Interviewer: Which residue stands out at this site?

Designer: A phenylalanine on one of the target's helices, offering an aromatic face in a patch bordered by lysines. The target is the M protein trans-acting positive regulator (MGA) HTH domain-containing protein from Clostridium septicum, or possibly one domain of it. All structures and changes in binding here come from computation, not measurement.

Interviewer: The target's sequence is: MFKENLLESSEKIEIEILKTLYINNGNFSKYNFCNELHISFPTLKLYIKNINMMFSNHCNGQASIHIIKETILLKYKTDISLDNFISIYRKFIKI

The starting minibinder's sequence is: SEEEIIKAAEKVIDKADDLVDEAMEAAEQGGKGYDELLKKQKKIEKEAKALQKRLKGLSPKNQKEYQQKLDFDMKSLDEAMKNIKNA

A model of the two together, with the target as the first chain:
């Protein structure tokens, strides 16, 4: 129960980070992320590291999340469409 | 000037952010370099305390904004340092 809930909670937060970045044109404030997700900034950094590892492993690094001062920035190559991003997202949820 | 105070605040915030990264790396390495990081933390805390008095020279809106940002990054640094002890 605790192990299963922890894994689902981590995946939910990572998905929420991706949704928020995508909806906000690839950028969002670290202050707002931490406030809305009720997590610390070091914890947010760990989630971002995990997402970037997933992009590296499953998308050939076609997307990555960068921290530039207070801005969390999602970068992706111009050939990644919304459909491809949603497909990655759904694959992440299933795994 | 207000611009000078804001630049000073951003510099302290940037230093705290950089140290958070160093502290997180140290936690992954079993706490290597903790004493050096603690010295850096105490130095930044002194700079943050001095900055708080200067923030009173900002407009009420800017004072609130930069006080909140400073508090956020100093708390983040404190958590990252505590995580080294728990690593």

How do they meet?

Designer: Through the binder's first and third helices. On the first, V20 and M24 rest against the target, while D17, D21 and E28 form salt bridges with its K30, K45 and K49, respectively. On the third, F72 and S76 touch that phenylalanine, F41, while K69, D73 and E79 make polar contacts. This design is our initial reference, the best so far, on which each mutation is made.

Interviewer: Tell me what D to L at position 73 does to affinity for the target.

Designer: It lowers the predicted affinity. The binder's D73 forms a salt bridge with the target's K30 and a hydrogen bond with its Y31. Leucine can make neither and only grazes Y31. A new salt bridge between binder D14 and target K69 apparently cannot compensate.

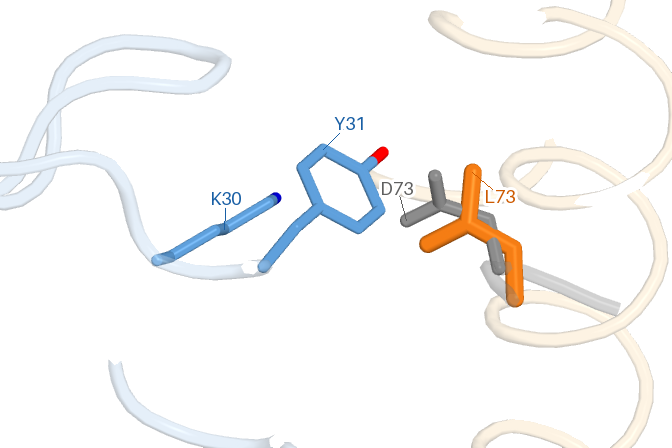
D to L at position 73 beside the target's K30 and Y31, with the old side chain gray, the new one orange and target residues blue. In every panel, a dashed line is a polar contact in that particular model; the text goes by what most predictions agree on, which may be fewer bonds.

Interviewer: If E to A at position 28 is adopted, is it worth keeping?

Designer: Not especially; predicted binding barely changes. Alanine gives up the salt bridge to the target's K49, and binder D17 switches from target K30 to K45. The K49 pairing seems dispensable, perhaps because water competes well for those charges.

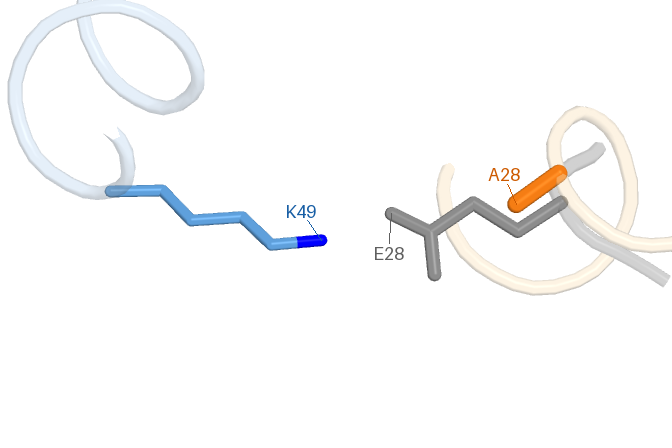
E to A at position 28, with the target's K49.

Interviewer: Is M to W at position 24 a gain or a loss?

Designer: Seemingly a large loss, and the model cannot place this binder reliably. Methionine lies against the target's P42, K45 and L46. A flexible chain may suit that surface better than a broad, rigid ring, though the uncertain structure leaves the cause open.

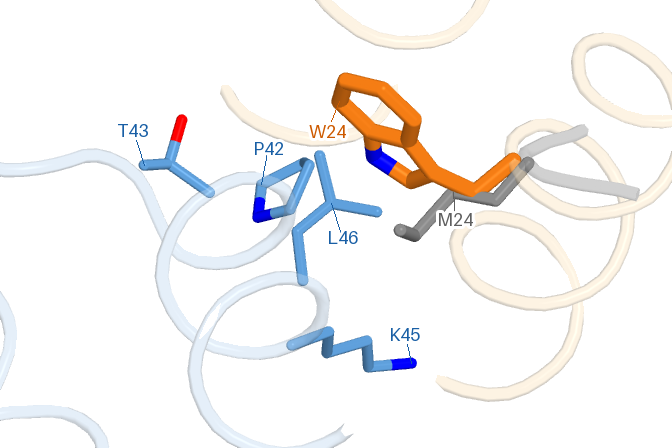
M to W at position 24, overlaid on the reference pose, with the target's P42, T43, K45 and L46.

Interviewer: Would D to G at position 21 disrupt binding?

Designer: No, predicted binding looks undisturbed. The salt bridge to the target's K45 dwindles to a glancing touch, while binder D14 pairs with target K69. That new pairing may offset the loss, or the old one may contribute little.

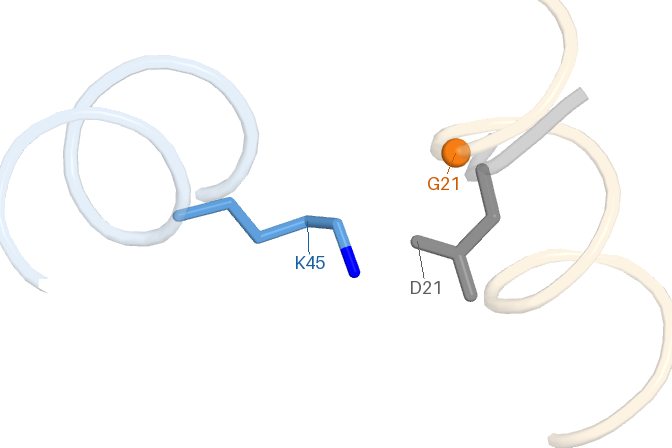
D to G at position 21, with the target's K45.

Interviewer: What does S to V at position 76 do to affinity?

Designer: It sharply lowers the predicted affinity, leaving no dependable model of the complex. The small serine sits against the target's F41. Valine is more hydrophobic, but it branches next to the backbone, so it may crowd that ring or sit less comfortably in the binder's helix.

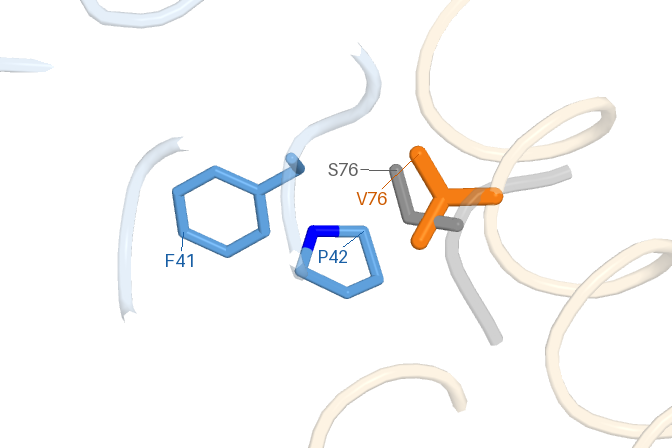
S to V at position 76, with the target's F41 and P42.

Interviewer: Would K to H at position 69 be worth keeping?

Designer: No, predicted binding declines. The binder's K69 leans on the target's Y31 and forms a salt bridge with its E70. Histidine keeps the Y31 contact but, shorter and mostly neutral, loses the bridge, which probably explains the decline. Binder D17 also leaves target K30 for F41 and K45.

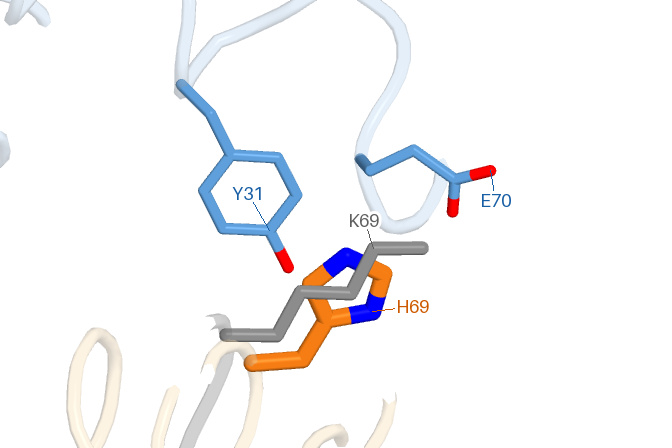
K to H at position 69, with the target's Y31 and E70.

Interviewer: In your view, is D to P at position 73 a gain or a loss?

Designer: A loss, by the prediction. Proline abandons the links to the target's K30 and Y31, and it tends to distort helices. That might be why other contacts along this helix go too: binder K69 leaves Y31, and binder E79 still touches target S40 but loses its hydrogen bond.

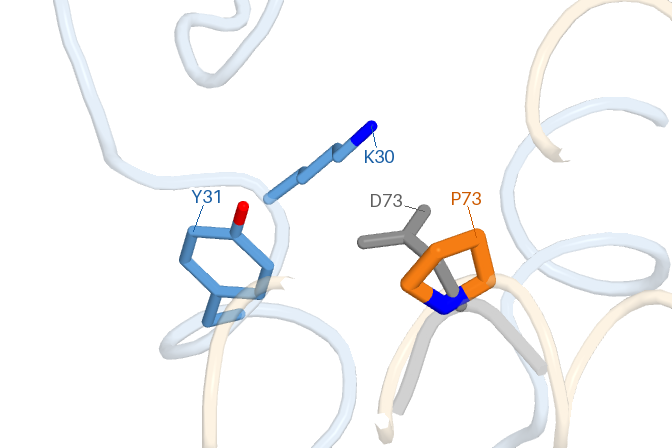
D to P at position 73, with the target's K30 and Y31.

Interviewer: Does D to N at position 17 disrupt binding?

Designer: No, it enhances predicted binding and becomes the reference. The salt bridge to the target's K30 turns into a hydrogen bond. Binder D14 pairs with target K69, and binder D73 settles against target Y31, but both also happen with glycine at 21 without benefit. Possibly, with D73 already pairing with K30, a neutral amide serves that lysine without bringing a second acid close by.

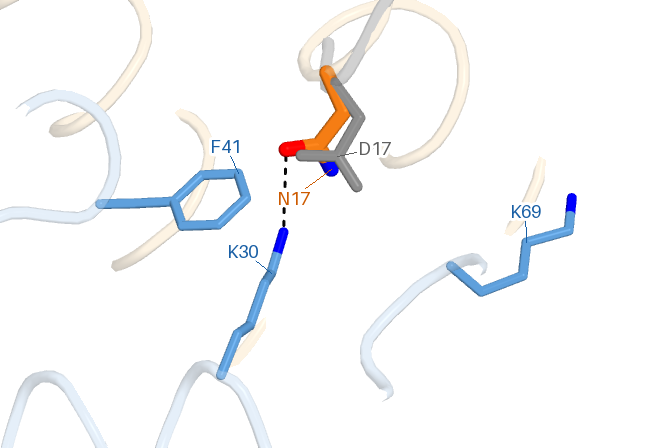
D to N at position 17, with the target's K30, F41 and K69.

Interviewer: With N17 in place, tell me what K to A at position 61 does.

Designer: It leaves predicted affinity essentially unchanged. This position is on the binder's third helix, but neither residue makes a lasting contact with the target, so removing the charge breaks nothing at the interface.

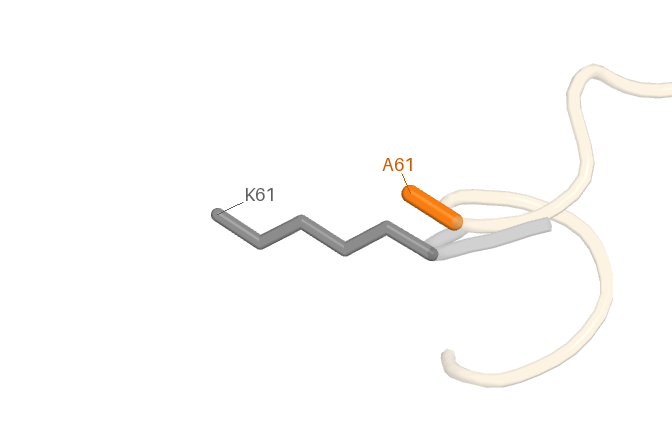
K to A at position 61, with no target residue near enough to draw.

Interviewer: Is I to L at position 44 worth adopting?

Designer: Not particularly; computed binding hardly moves. The swap is conservative and lies on the binder's second helix, off the interface. Binder S76 shifts its contact from the target's P42 to F41, with no evident consequence.

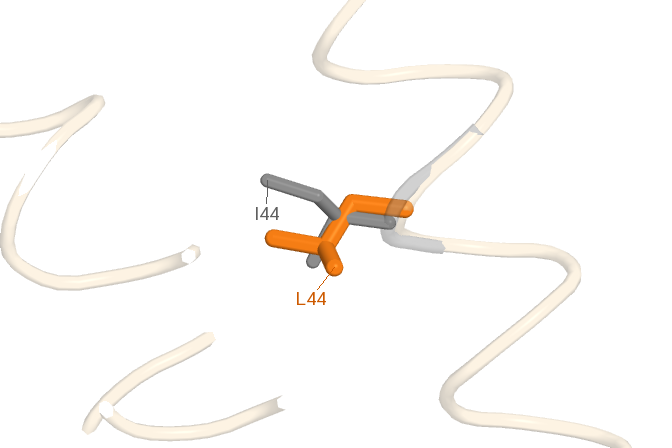
I to L at position 44, with no target residue within drawing range.

Interviewer: Gain or loss for D to Y at position 73?

Designer: A large predicted loss. Tyrosine hydrogen-bonds to the target's E70 in place of aspartate's contacts with K30 and Y31. On the first helix, binder D14, M24 and E28 lose target K69, L46 and K49, respectively, suggesting that the bulky ring unsettles the wider interface.

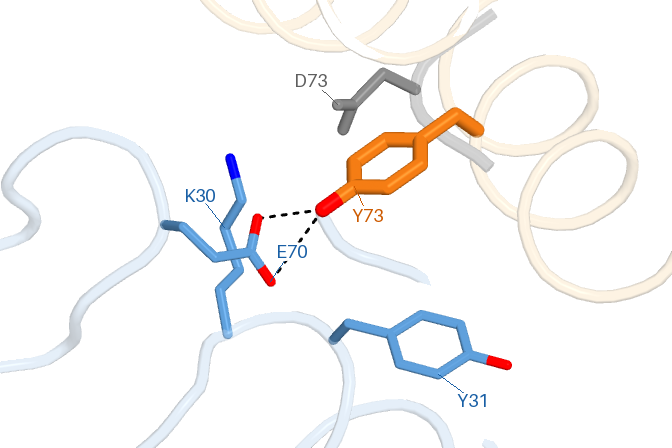
D to Y at position 73, with the target's K30, Y31 and E70.

Interviewer: Would K to S at position 69 disrupt binding?

Designer: Yes, predicted binding is severely disrupted, and the binder's placement becomes uncertain. Serine has neither lysine's long chain to lie on the target's Y31 nor its charge for E70. Histidine, which keeps the Y31 contact, costs less, so both roles probably matter.

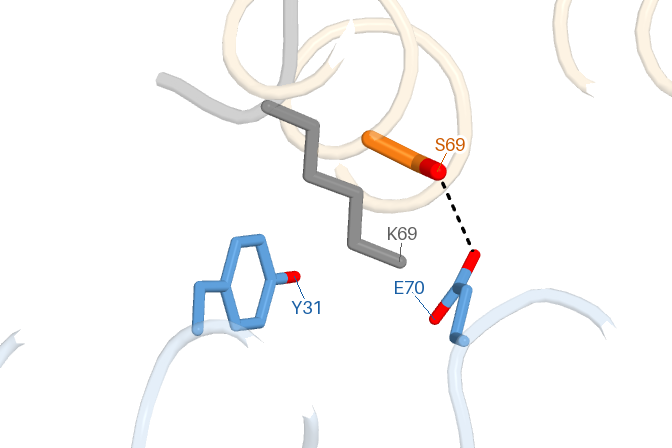
K to S at position 69, with the target's Y31 and E70.

Interviewer: What does V to L at position 20 do to affinity?

Designer: It raises the predicted affinity, so the reference now carries L20 as well as N17. Valine touches only the target's K45; leucine keeps that contact and also reaches F41. Covering more of the aromatic ring is the likely benefit, and leucine generally suits helices better too. Binder S76 loses its touch on target P42.

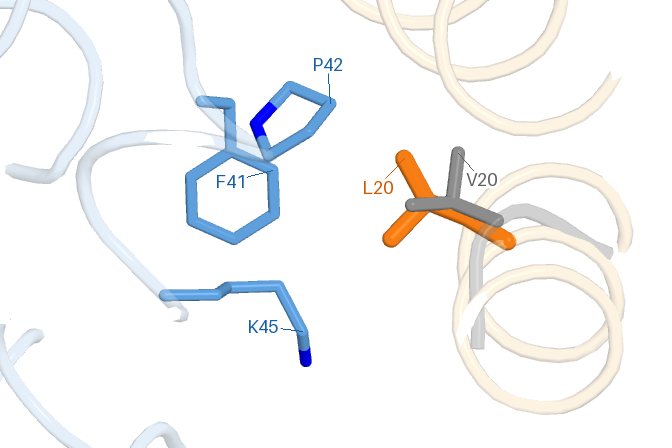
V to L at position 20, with the target's F41, P42 and K45.

Interviewer: If D to I at position 73 is adopted, is it worth keeping?

Designer: No, predicted binding declines steeply. Isoleucine merely brushes the target's F41 and drops the contacts with K30 and Y31. Binder N17 also loses its hydrogen bond to K30, and binder K69 loses Y31 and its salt bridge to target E70. The aspartate seems to support a whole polar network.

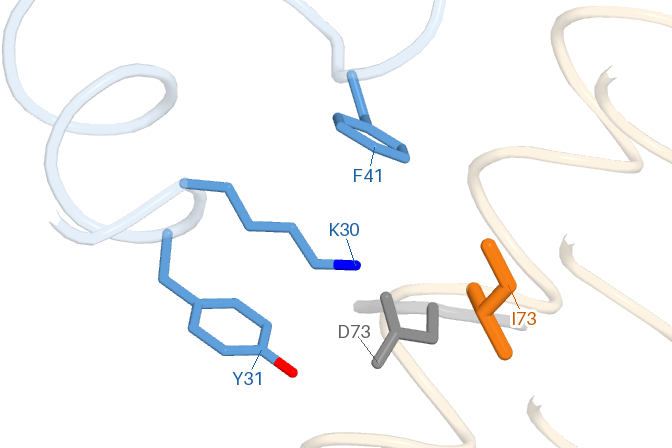
D to I at position 73, with the target's K30, Y31 and F41.

Interviewer: Is Q to F at position 68 a gain or a loss?

Designer: Seemingly neither; the prediction is a wash. Glutamine has no stable contact with the target, whereas phenylalanine rests against its Y31. Aromatic rings often pair well, so the contacts alone do not explain why this brings no gain.

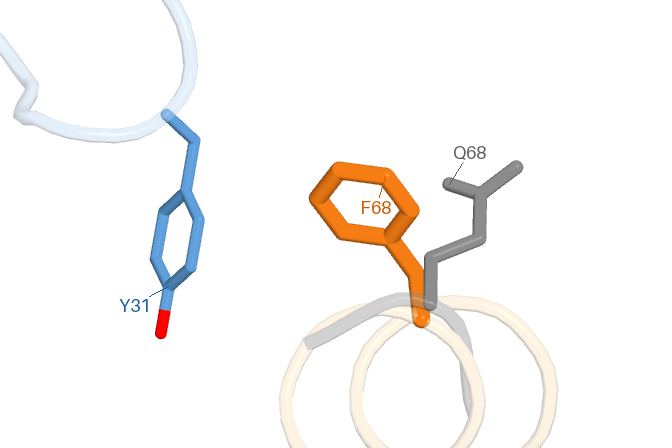
Q to F at position 68, with the target's Y31.

Interviewer: Does I to M at position 13 disrupt binding?

Designer: No, modelled binding looks undisturbed. From the binder's first helix, both side chains only skim the target's Y31, so methionine's extra reach and flexibility appear to add little. The reference stays as it is.

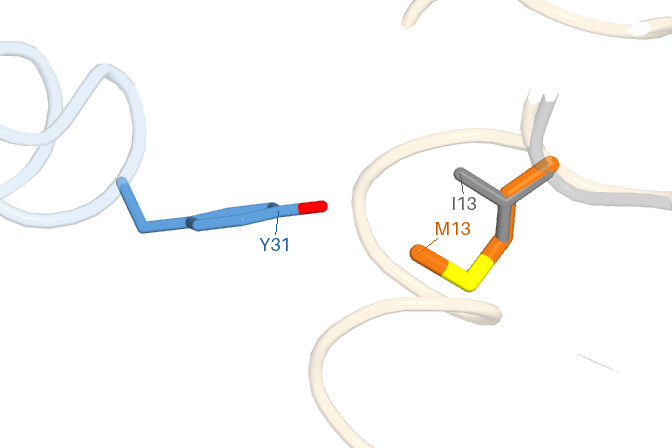
I to M at position 13, with the target's Y31.

Interviewer: Tell me what N to K at position 17 does to affinity.

Designer: It greatly lowers the predicted affinity. The hydrogen bond to the target's K30 gives way to a positive charge beside that lysine. Binder K17 does find a salt bridge to target E70, but repulsion probably outweighs it. Binder D14, L20 and K69 also lose their contacts with target K69, K45 and Y31, respectively.

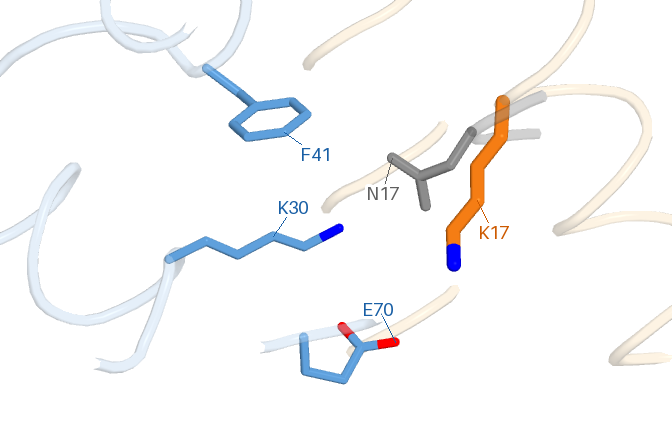
N to K at position 17, with the target's K30, F41 and E70.

Interviewer: Would D to A at position 73 be worth keeping?

Designer: No, predicted binding falls sharply and the binder shifts on the target. Alanine holds no contact there, and binder N17, L20 and K69 come away from target K30, K45 and Y31, respectively. Since even a small, helix-friendly residue fares badly, the common problem at 73 is probably the loss of aspartate's polar bonds rather than bulk alone.

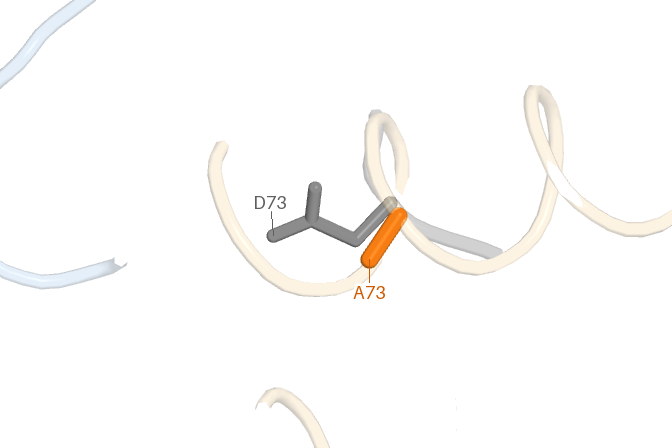
D to A at position 73, with the earlier binder overlaid on the new pose and no target residue near enough to draw.

Interviewer: Which design is best overall?

Designer: The one combining D to N at position 17 with V to L at position 20. It is predicted to bind far better than the starting design, with a confidently modelled interface.

Its sequence is: SEEEIIKAAEKVIDKANDLLDEAMEAAEQGGKGYDELLKKQKKIEKEAKALQKRLKGLSPKNQKEYQQKLDFDMKSLDEAMKNIKNA

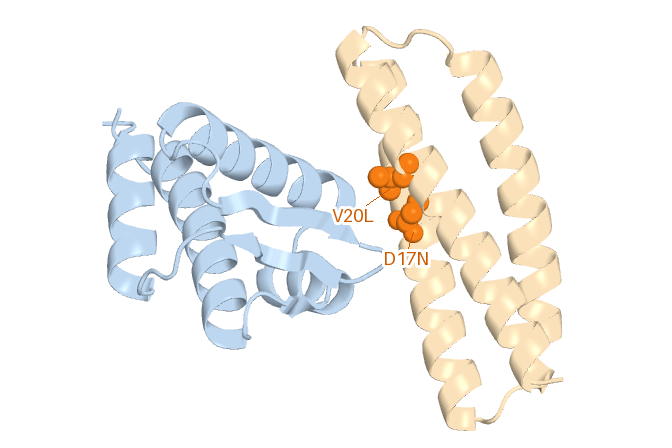
The whole final complex, with the target pale blue, the binder pale orange and the side chains that differ from the start as orange spheres.

Interviewer: So what does this target want from a binder?

Designer: The predictions favor hydrophobic cover over the target's F41 and its neighbors. Binder L20 spans F41 and K45, and the flexible M24 lies across P42, K45 and L46. Binder F72 meets Y31, C34 and F41, though no mutation tests it. Fit seems to count for more than added bulk, so avoid tryptophan at 24, and keep the small serine at 76 rather than valine.

Around the target's K30, Y31 and E70, the predictions favor specific polar partners: aspartate at binder position 73, neutral asparagine at 17, and a long, positive lysine at 69. Avoid a positive charge at 17, shorter uncharged residues at 69, and hydrophobic residues or proline at 73. The salt bridges from binder D21 and E28 each appear dispensable when removed singly, and the mutations at 13, 44, 61 and 68 make little predicted difference.